# Fitting a minibinder to a DUF4262 protein

Our target was a DUF4262 domain-containing protein from Actinomycetes, possibly just one domain of it: MCFECENRDRSGFLDRLRGGVAARGWLVQGVERTGPYPSWAYTIGLSGYGLPELVVTGLPILAAGTLLNAMAAHVLHDSPPGPGDRIPLDDGRLLEVVELAEPSAHLVFAAALYGPEIRALQVVHADAKGRFPWSPDYRDGRAGQPVLGPRHAH

Our starting point was this 93-residue minibinder: MVYVGAYLGGILLVMDEDGNVLILMARDVSEELAEEASLRLIRAIRRDPEYRRKFRRAVAEFFGEDEYDRVMREAERLARRYARRHGIEDLDE

Computed backbone of the complex, before any changes:
Amino acid sequence: MCFECENRDRSGFLDRLRGGVAARGWLVQGVERTGPYPSWAYTIGLSGYGLPELVVTGLPILAAGTLLNAMAAHVLHDSPPGPGDRIPLDDGRLLEVVELAEPSAHLVFAAALYGPEIRALQVVHADAKGRFPWSPDYRDGRAGQPVLGPRHAH
Amino acid sequence: MVYVGAYLGGILLVMDEDGNVLILMARDVSEELAEEASLRLIRAIRRDPEYRRKFRRAVAEFFGEDEYDRVMREAERLARRYARRHGIEDLDE
């Protein structure tokens, strides 16, 4: 794949992202697993409403997209959650919200559209036993959900 | 996990079972991932007229109003490549 051809088409790609966000309210960008780094996803477009983008790591991309689409729809019609908030899912799993430390370093296309000062919230999901990544026994020690900011201090 | 979606110009437009756009992938989309997603898209469109309508609208909104035939030609091309690679004779299997 030609690197220069991709770079020339970047402005066209960003225009398509703007159009898609305008038509749909937001888009979800999936990022495939790369070596030890699990797949993840983030929203593009909530920044246009003055809201933080949403992020999830450590889920298969389709599951990540389903979660983020549901949460984005909720956030647009209700108050967004704050860092440290816990959100129960219909399937019994629990989420805890973490604000990203450096959103523009991770959400490349959202930063390209809205600038480096975007905000982002990660929805961190518990394992089957209700444990979170900051617990030493999370997933029986297997890790697999990078947390992209400090856990909210209470 | 398997994707259903259209690939054009280095971009994979992924749709869920209801035809909503879930995932927009750019960079590092493997050839086999794009081919499999395209086969699944062709099958979904042939089986469900409502899904086809939603996909056509998503293509118009994201790629451009005039791009549907181009997207479909590329999806069929990629679906046939996947089918050949995996010994599938009929795209509707």

Every structure here came from a model, and every effect on binding was predicted from those structures, not measured.

The site was an exposed target strand, Leu27 to Val31, flanked by helices. On one side the target offered Phe13, Arg16, Leu17 and Arg24; on the other, Ile61, Leu62, Gly65 and Asn69. The binder laid its third strand alongside the target's and rested its second helix against the Arg16 side.

## 1. Tyr3Met

Tyr3Met left the binder about equally good in the prediction. In a binder loop, tyrosine had rested on target Ile61, and the flexible methionine reached Leu62 too. The pose shifted, adding a backbone hydrogen bond and some packing along the binder's third strand, but with no clear benefit. We kept the starting design as the current lead.

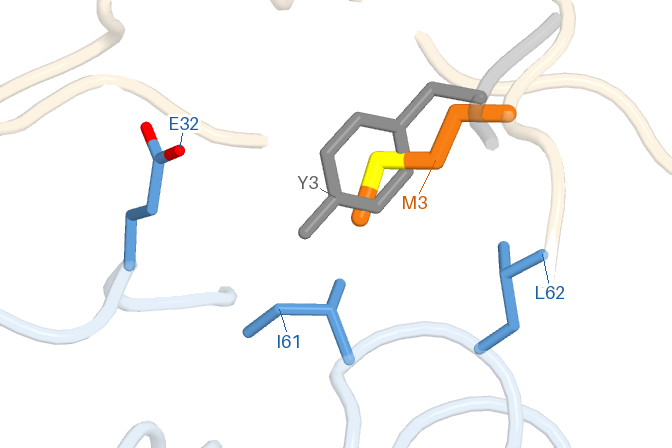
Tyr3Met near target Ile61 and Leu62, with the old side chain gray, the new one orange and target residues blue. In every panel, a dashed line is a polar contact in that particular model; the description keeps to bonds found in a majority of the models.

## 2. Phe62His

Given Phe62His, the binder was expected to bind worse. Phenylalanine, on its second helix, had lain against target Arg16 and Leu17. A smaller, polar ring probably suited that greasy surface less well, though the mutant's pose was too uncertain to show what histidine did. Phe62 stayed.

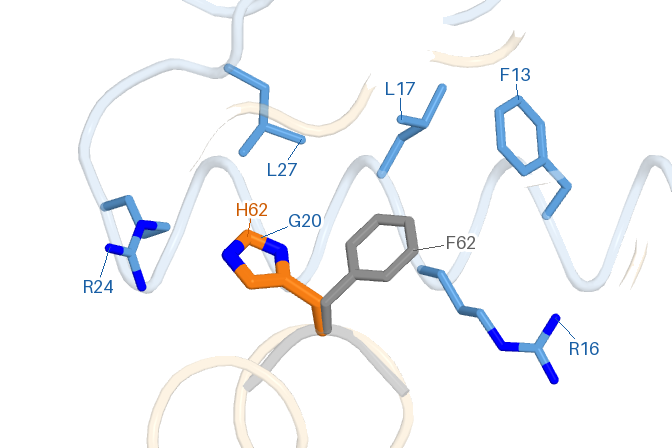
Phe62His laid onto the earlier design's pose, near target Phe13, Arg16 and Leu17.

## 3. Tyr3Trp, Ile23Val and Met25Gln

For the mutant combining Tyr3Trp, Ile23Val and Met25Gln, predicted affinity was far higher. The larger ring at binder position 3 sat on target Leu62 instead of Ile61. On the binder's third strand, Ile23 and Met25 had only grazed the target. Now Val23 formed backbone hydrogen bonds with target Val28 and Gly30, and Gln25 lay against target Phe13 and Phe109. Binder Asp28 also gained a backbone bond to target Glu32, although binder Leu33 lost its contact there.

Better strand pairing was a plausible explanation, but we could not credit any single mutation. All three went into the current lead.

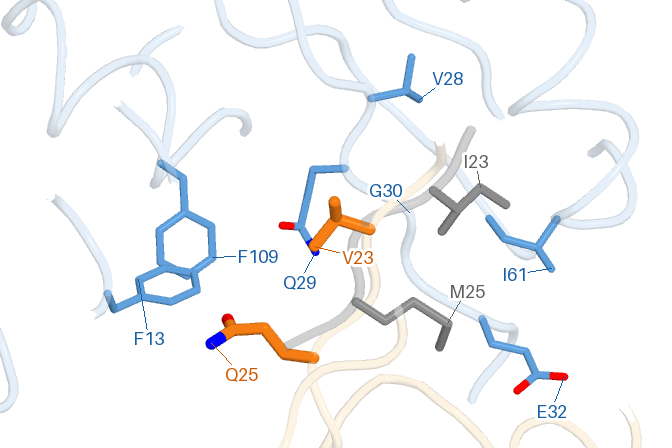
Ile23Val and Met25Gln with target Phe13, Val28, Gly30 and Phe109.

## 4. Phe63Trp

The model suggested that Phe63Trp left affinity about where it was. Both rings, on the binder's second helix, leaned on target Arg16, and the mutant added a backbone hydrogen bond to it. The extra bulk and bond apparently bought little, so we retained Phe63.

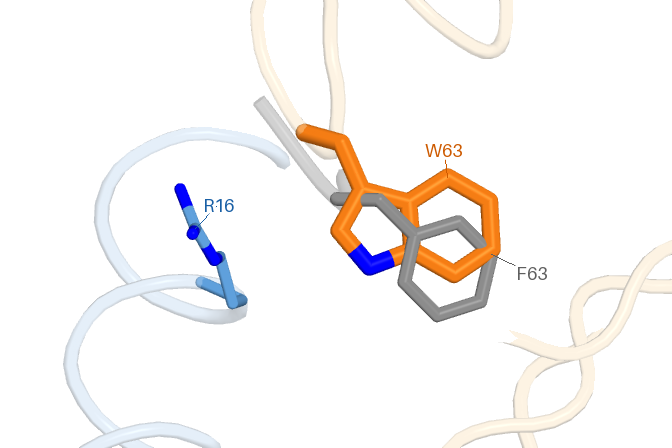
Phe63Trp beside target Arg16.

## 5. Leu24Met

Leu24Met made for a stronger binder, by prediction. Leucine, in the binder's pairing strand, had sat against target Gly30. Methionine kept that contact and extended to target Ile61, while neighboring binder Val23 picked up target Gln29. A longer, unbranched side chain probably fitted better between the target's strand and helix. Met24 joined the current lead.

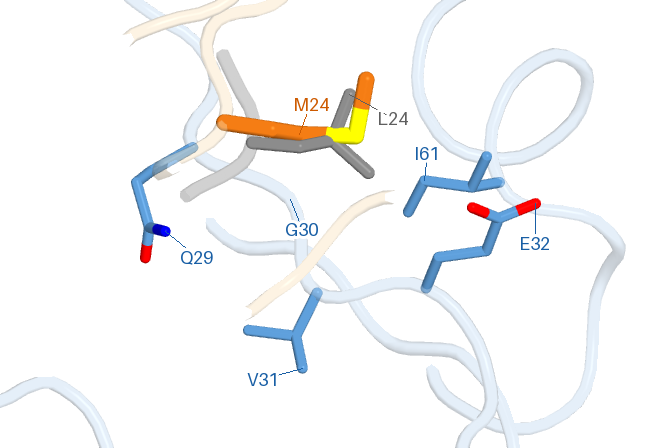
Leu24Met with target Gln29, Gly30 and Ile61.

## 6. Val14Leu

With Val14Leu, the model expected the binder to bind better. Yet both residues, on the binder's second strand, merely brushed target Leu62, so direct contact did not explain it. The difference appeared at binder Met24, which now also touched target Val31 and Glu32. Perhaps the larger leucine adjusted the packing behind the interface. We carried Leu14 forward.

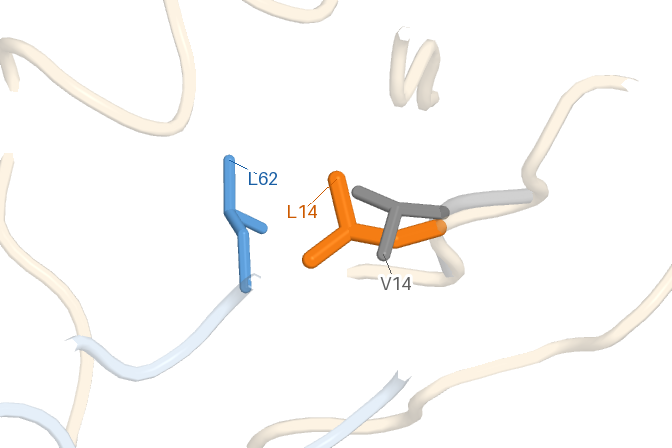
Val14Leu near target Leu62.

## 7. Asp28His

For Asp28His, computed affinity was similar to the current lead's. In the loop after the binder's third strand, both residues touched target Val31 and made a backbone hydrogen bond with target Glu32. That bond needed no particular side chain, and the negative charge seemed dispensable. Asp28 remained.

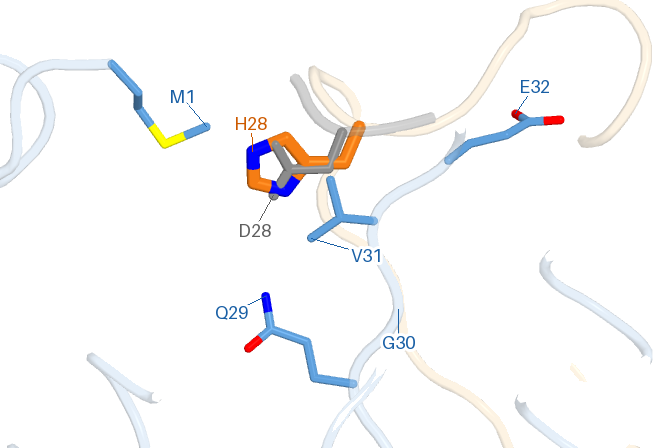
Asp28His beside target Val31 and Glu32.

## 8. Gln25Asn, Arg27Pro and Glu61Ala

The model suggested that Gln25Asn, Arg27Pro and Glu61Ala together lowered affinity. Binder Asn25 preserved the contacts with target Phe13 and Phe109 and added a hydrogen bond to target Gln29. In the binder's loop, proline removed a positive charge near target Arg10 and touched target Phe3.

On the binder's second helix, however, alanine gave up Glu61's salt bridge to target Arg24 and its packing on Ala23 and Arg24. Contacts along the paired strands also rearranged. The lost bridge may have outweighed the gains, but it was never tested alone. We kept none of the three.

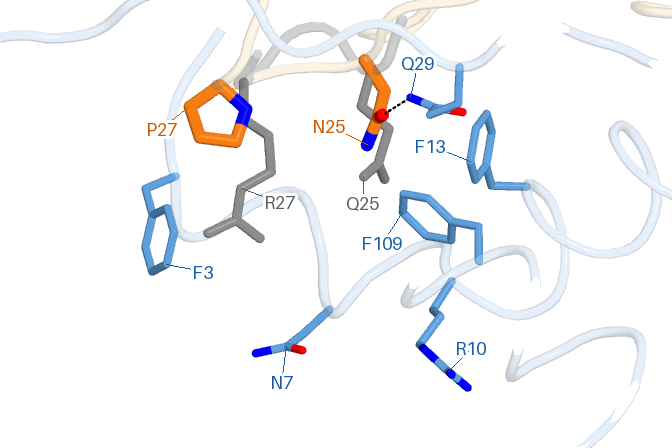
Gln25Asn and Arg27Pro with target Phe3, Arg10, Phe13, Gln29 and Phe109.

## 9. Asp28Arg

Asp28Arg left us with a far weaker binder in the model. You might expect arginine to pair with target Glu32, but it hardly touched Glu32 or Thr34. The aspartate's backbone bond and its contact with target Val31 disappeared, as did binder Ser30's hydrogen bond to Glu32 and some strand packing. Since histidine had been tolerated, arginine's length or full positive charge may have unsettled the loop. We stayed with Asp28.

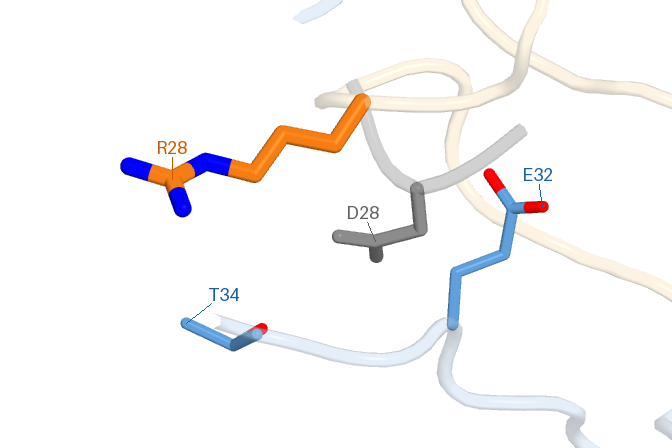
Asp28Arg near target Glu32 and Thr34, with the old binder laid onto the new pose.

## 10. Val21Phe

Given Val21Phe, the binder was predicted to bind about as before. Near the start of its third strand, both residues touched target Arg24 and made a backbone hydrogen bond to target Asn69. The ring added target Leu27, and binder Leu22 gained target Leu62, but binder Val23 and Met24 lost contacts farther along. The changes seemed to cancel, and we kept valine.

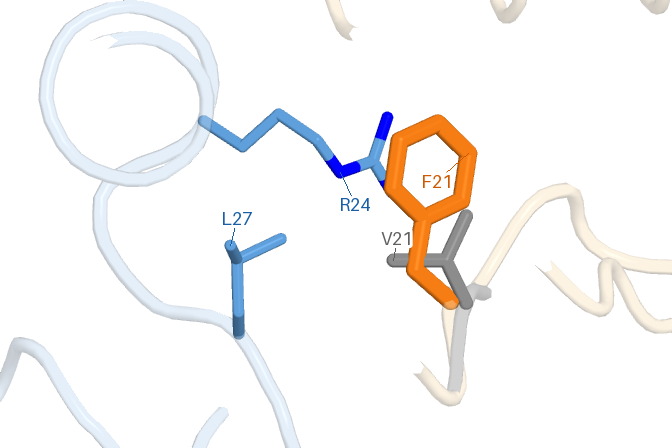
Val21Phe beside target Arg24 and Leu27.

## 11. Leu33Ala

For Leu33Ala, predicted affinity was far lower. In the current lead, this leucine on the binder's first helix lay against target Glu32 and Leu62, whereas alanine made no lasting contact. Binder Asp28 and Ser30 also lost backbone bonds to target Glu32, and binder Met24 came off target Val31. Leucine's hydrophobic bulk probably braced this whole end of the interface, and it stayed.

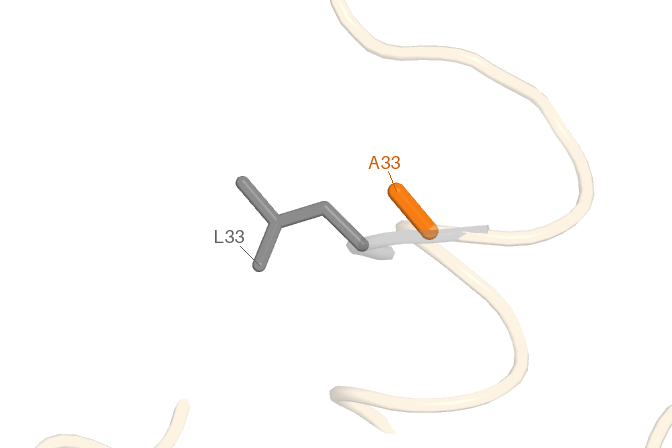
Leu33Ala with the old binder laid onto the new pose and no target residue close enough to draw.

## 12. Ala26Asp, Ala58Ser and Phe62His

The model suggested that Ala26Asp, Ala58Ser and Phe62His together left affinity lower than before. Binder Ala26, in a loop, had touched target Phe3, and Ala58, on the second helix, had skimmed target Arg24. Neither polar replacement held a contact. Binder His62 made a backbone hydrogen bond to target Arg16 but lost phenylalanine's packing on target Phe13, Arg16, Leu17 and Leu27.

Histidine had already been unfavorable alone, making it a likely contributor, though the others could have hurt too. The current lead stood.

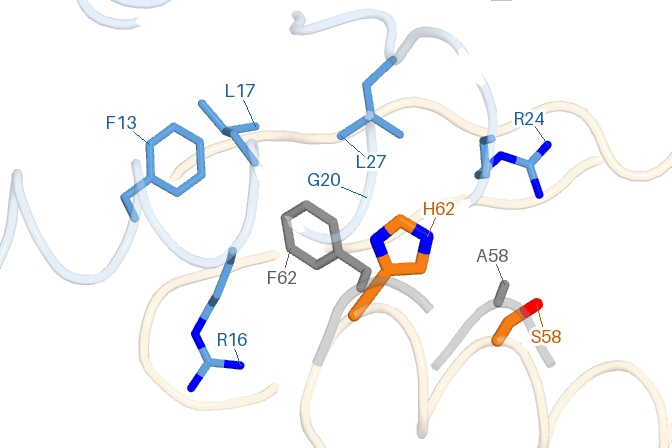
Phe62His and Ala58Ser near target Phe13, Arg16, Leu17, Arg24 and Leu27.

## 13. Leu22Val

Leu22Val produced a far weaker binder, according to the model. From the binder's third strand, leucine had spanned target Val28, Ile61 and Gly65; valine reached only Val28. Binder Trp3 also lost a hydrogen bond to target Thr66, and binder Leu33 came off target Leu62. Valine was apparently too short to hold the target's helix, so we retained leucine.

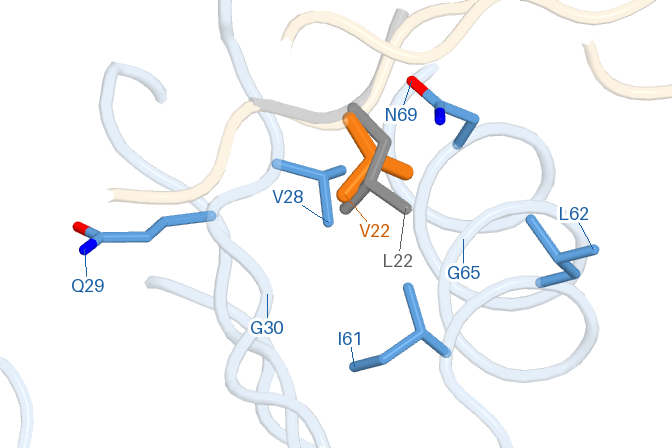
Leu22Val with target Val28, Ile61 and Gly65.

## 14. Leu22Phe

With Leu22Phe, the binder was expected to bind worse. The ring kept all of leucine's partners and added target Gln29, Gly30, Ala41 and Leu62, while binder Leu33 lost target Glu32. Touching more did not mean fitting better: the rigid ring may have crowded a pocket that valine underfilled. Leu22 stayed again.

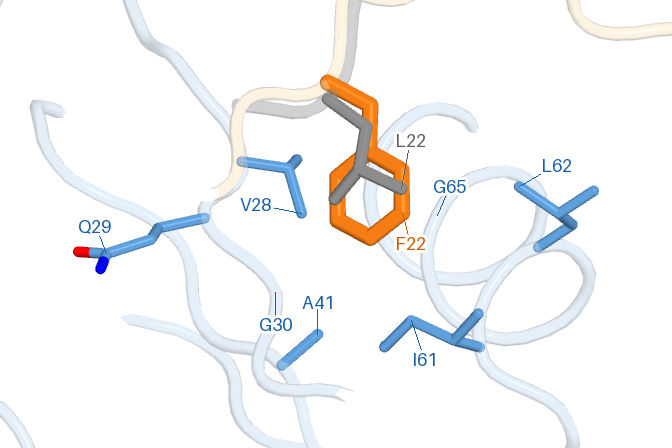
Leu22Phe among target Val28, Gly30, Ala41, Ile61, Leu62 and Gly65.

## 15. Gly9His

For Gly9His, modelled affinity was about unchanged. Glycine, in a binder loop, had scarcely reached target Glu6, while histidine rested on target Arg16. That contact was perhaps too peripheral to matter, and we did not adopt it.

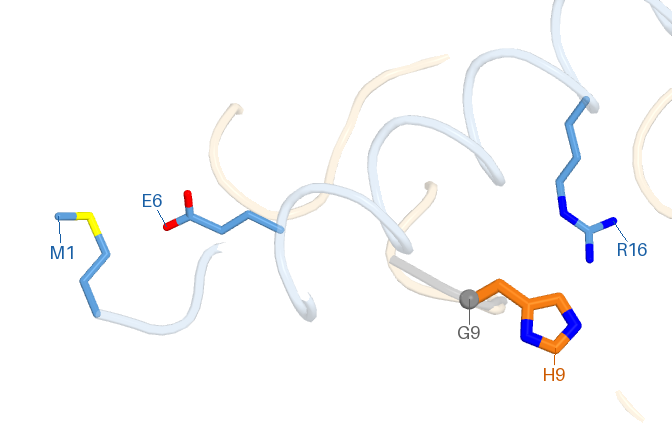
Gly9His near target Glu6 and Arg16.

## What this target wanted

The best design was mutant 6, carrying Tyr3Trp, Val14Leu, Ile23Val, Leu24Met and Met25Gln. It had a confidently modelled interface and was predicted to bind far better than the start: MVWVGAYLGGILLLMDEDGNVLVMQARDVSEELAEEASLRLIRAIRRDPEYRRKFRRAVAEFFGEDEYDRVMREAERLARRYARRHGIEDLDE

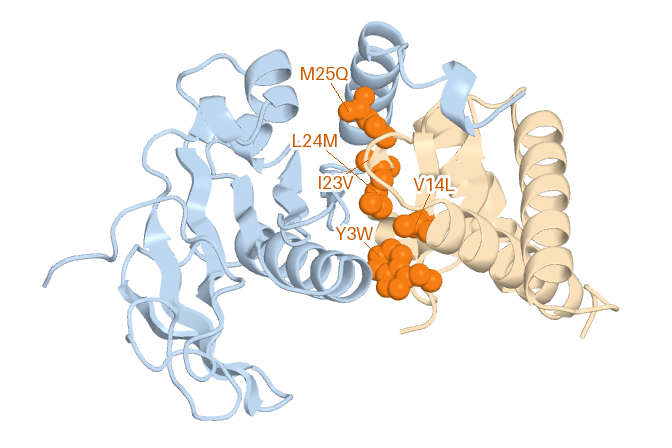
The final complex, with the target pale blue, the binder pale orange and side chains that differ from the start as orange spheres.

The predictions favored a binder strand paired with target Val28 and Gly30, supported by well-sized hydrophobic side chains. That meant leucine at binder position 22, against target Ile61 and Gly65; flexible methionine at 24, reaching from the target's strand to Ile61; and leucine at 14, probably acting indirectly. Binder Trp3, Val23 and Gln25 were favored as a set.

On the flanks, the predictions favored binder Leu33 against target Glu32 and Leu62, and binder Phe62 on the patch around target Leu17. At binder position 28, aspartate or histidine preserved the backbone bond to target Glu32. Binder Glu61's salt bridge to target Arg24 looked worth keeping, on less direct evidence.

They argued against shrinking binder Leu22 or Leu33, and against phenylalanine at 22, arginine at 28 or histidine at 62. Extra bulk at binder positions 9, 21 and 63 added interactions without a predicted gain.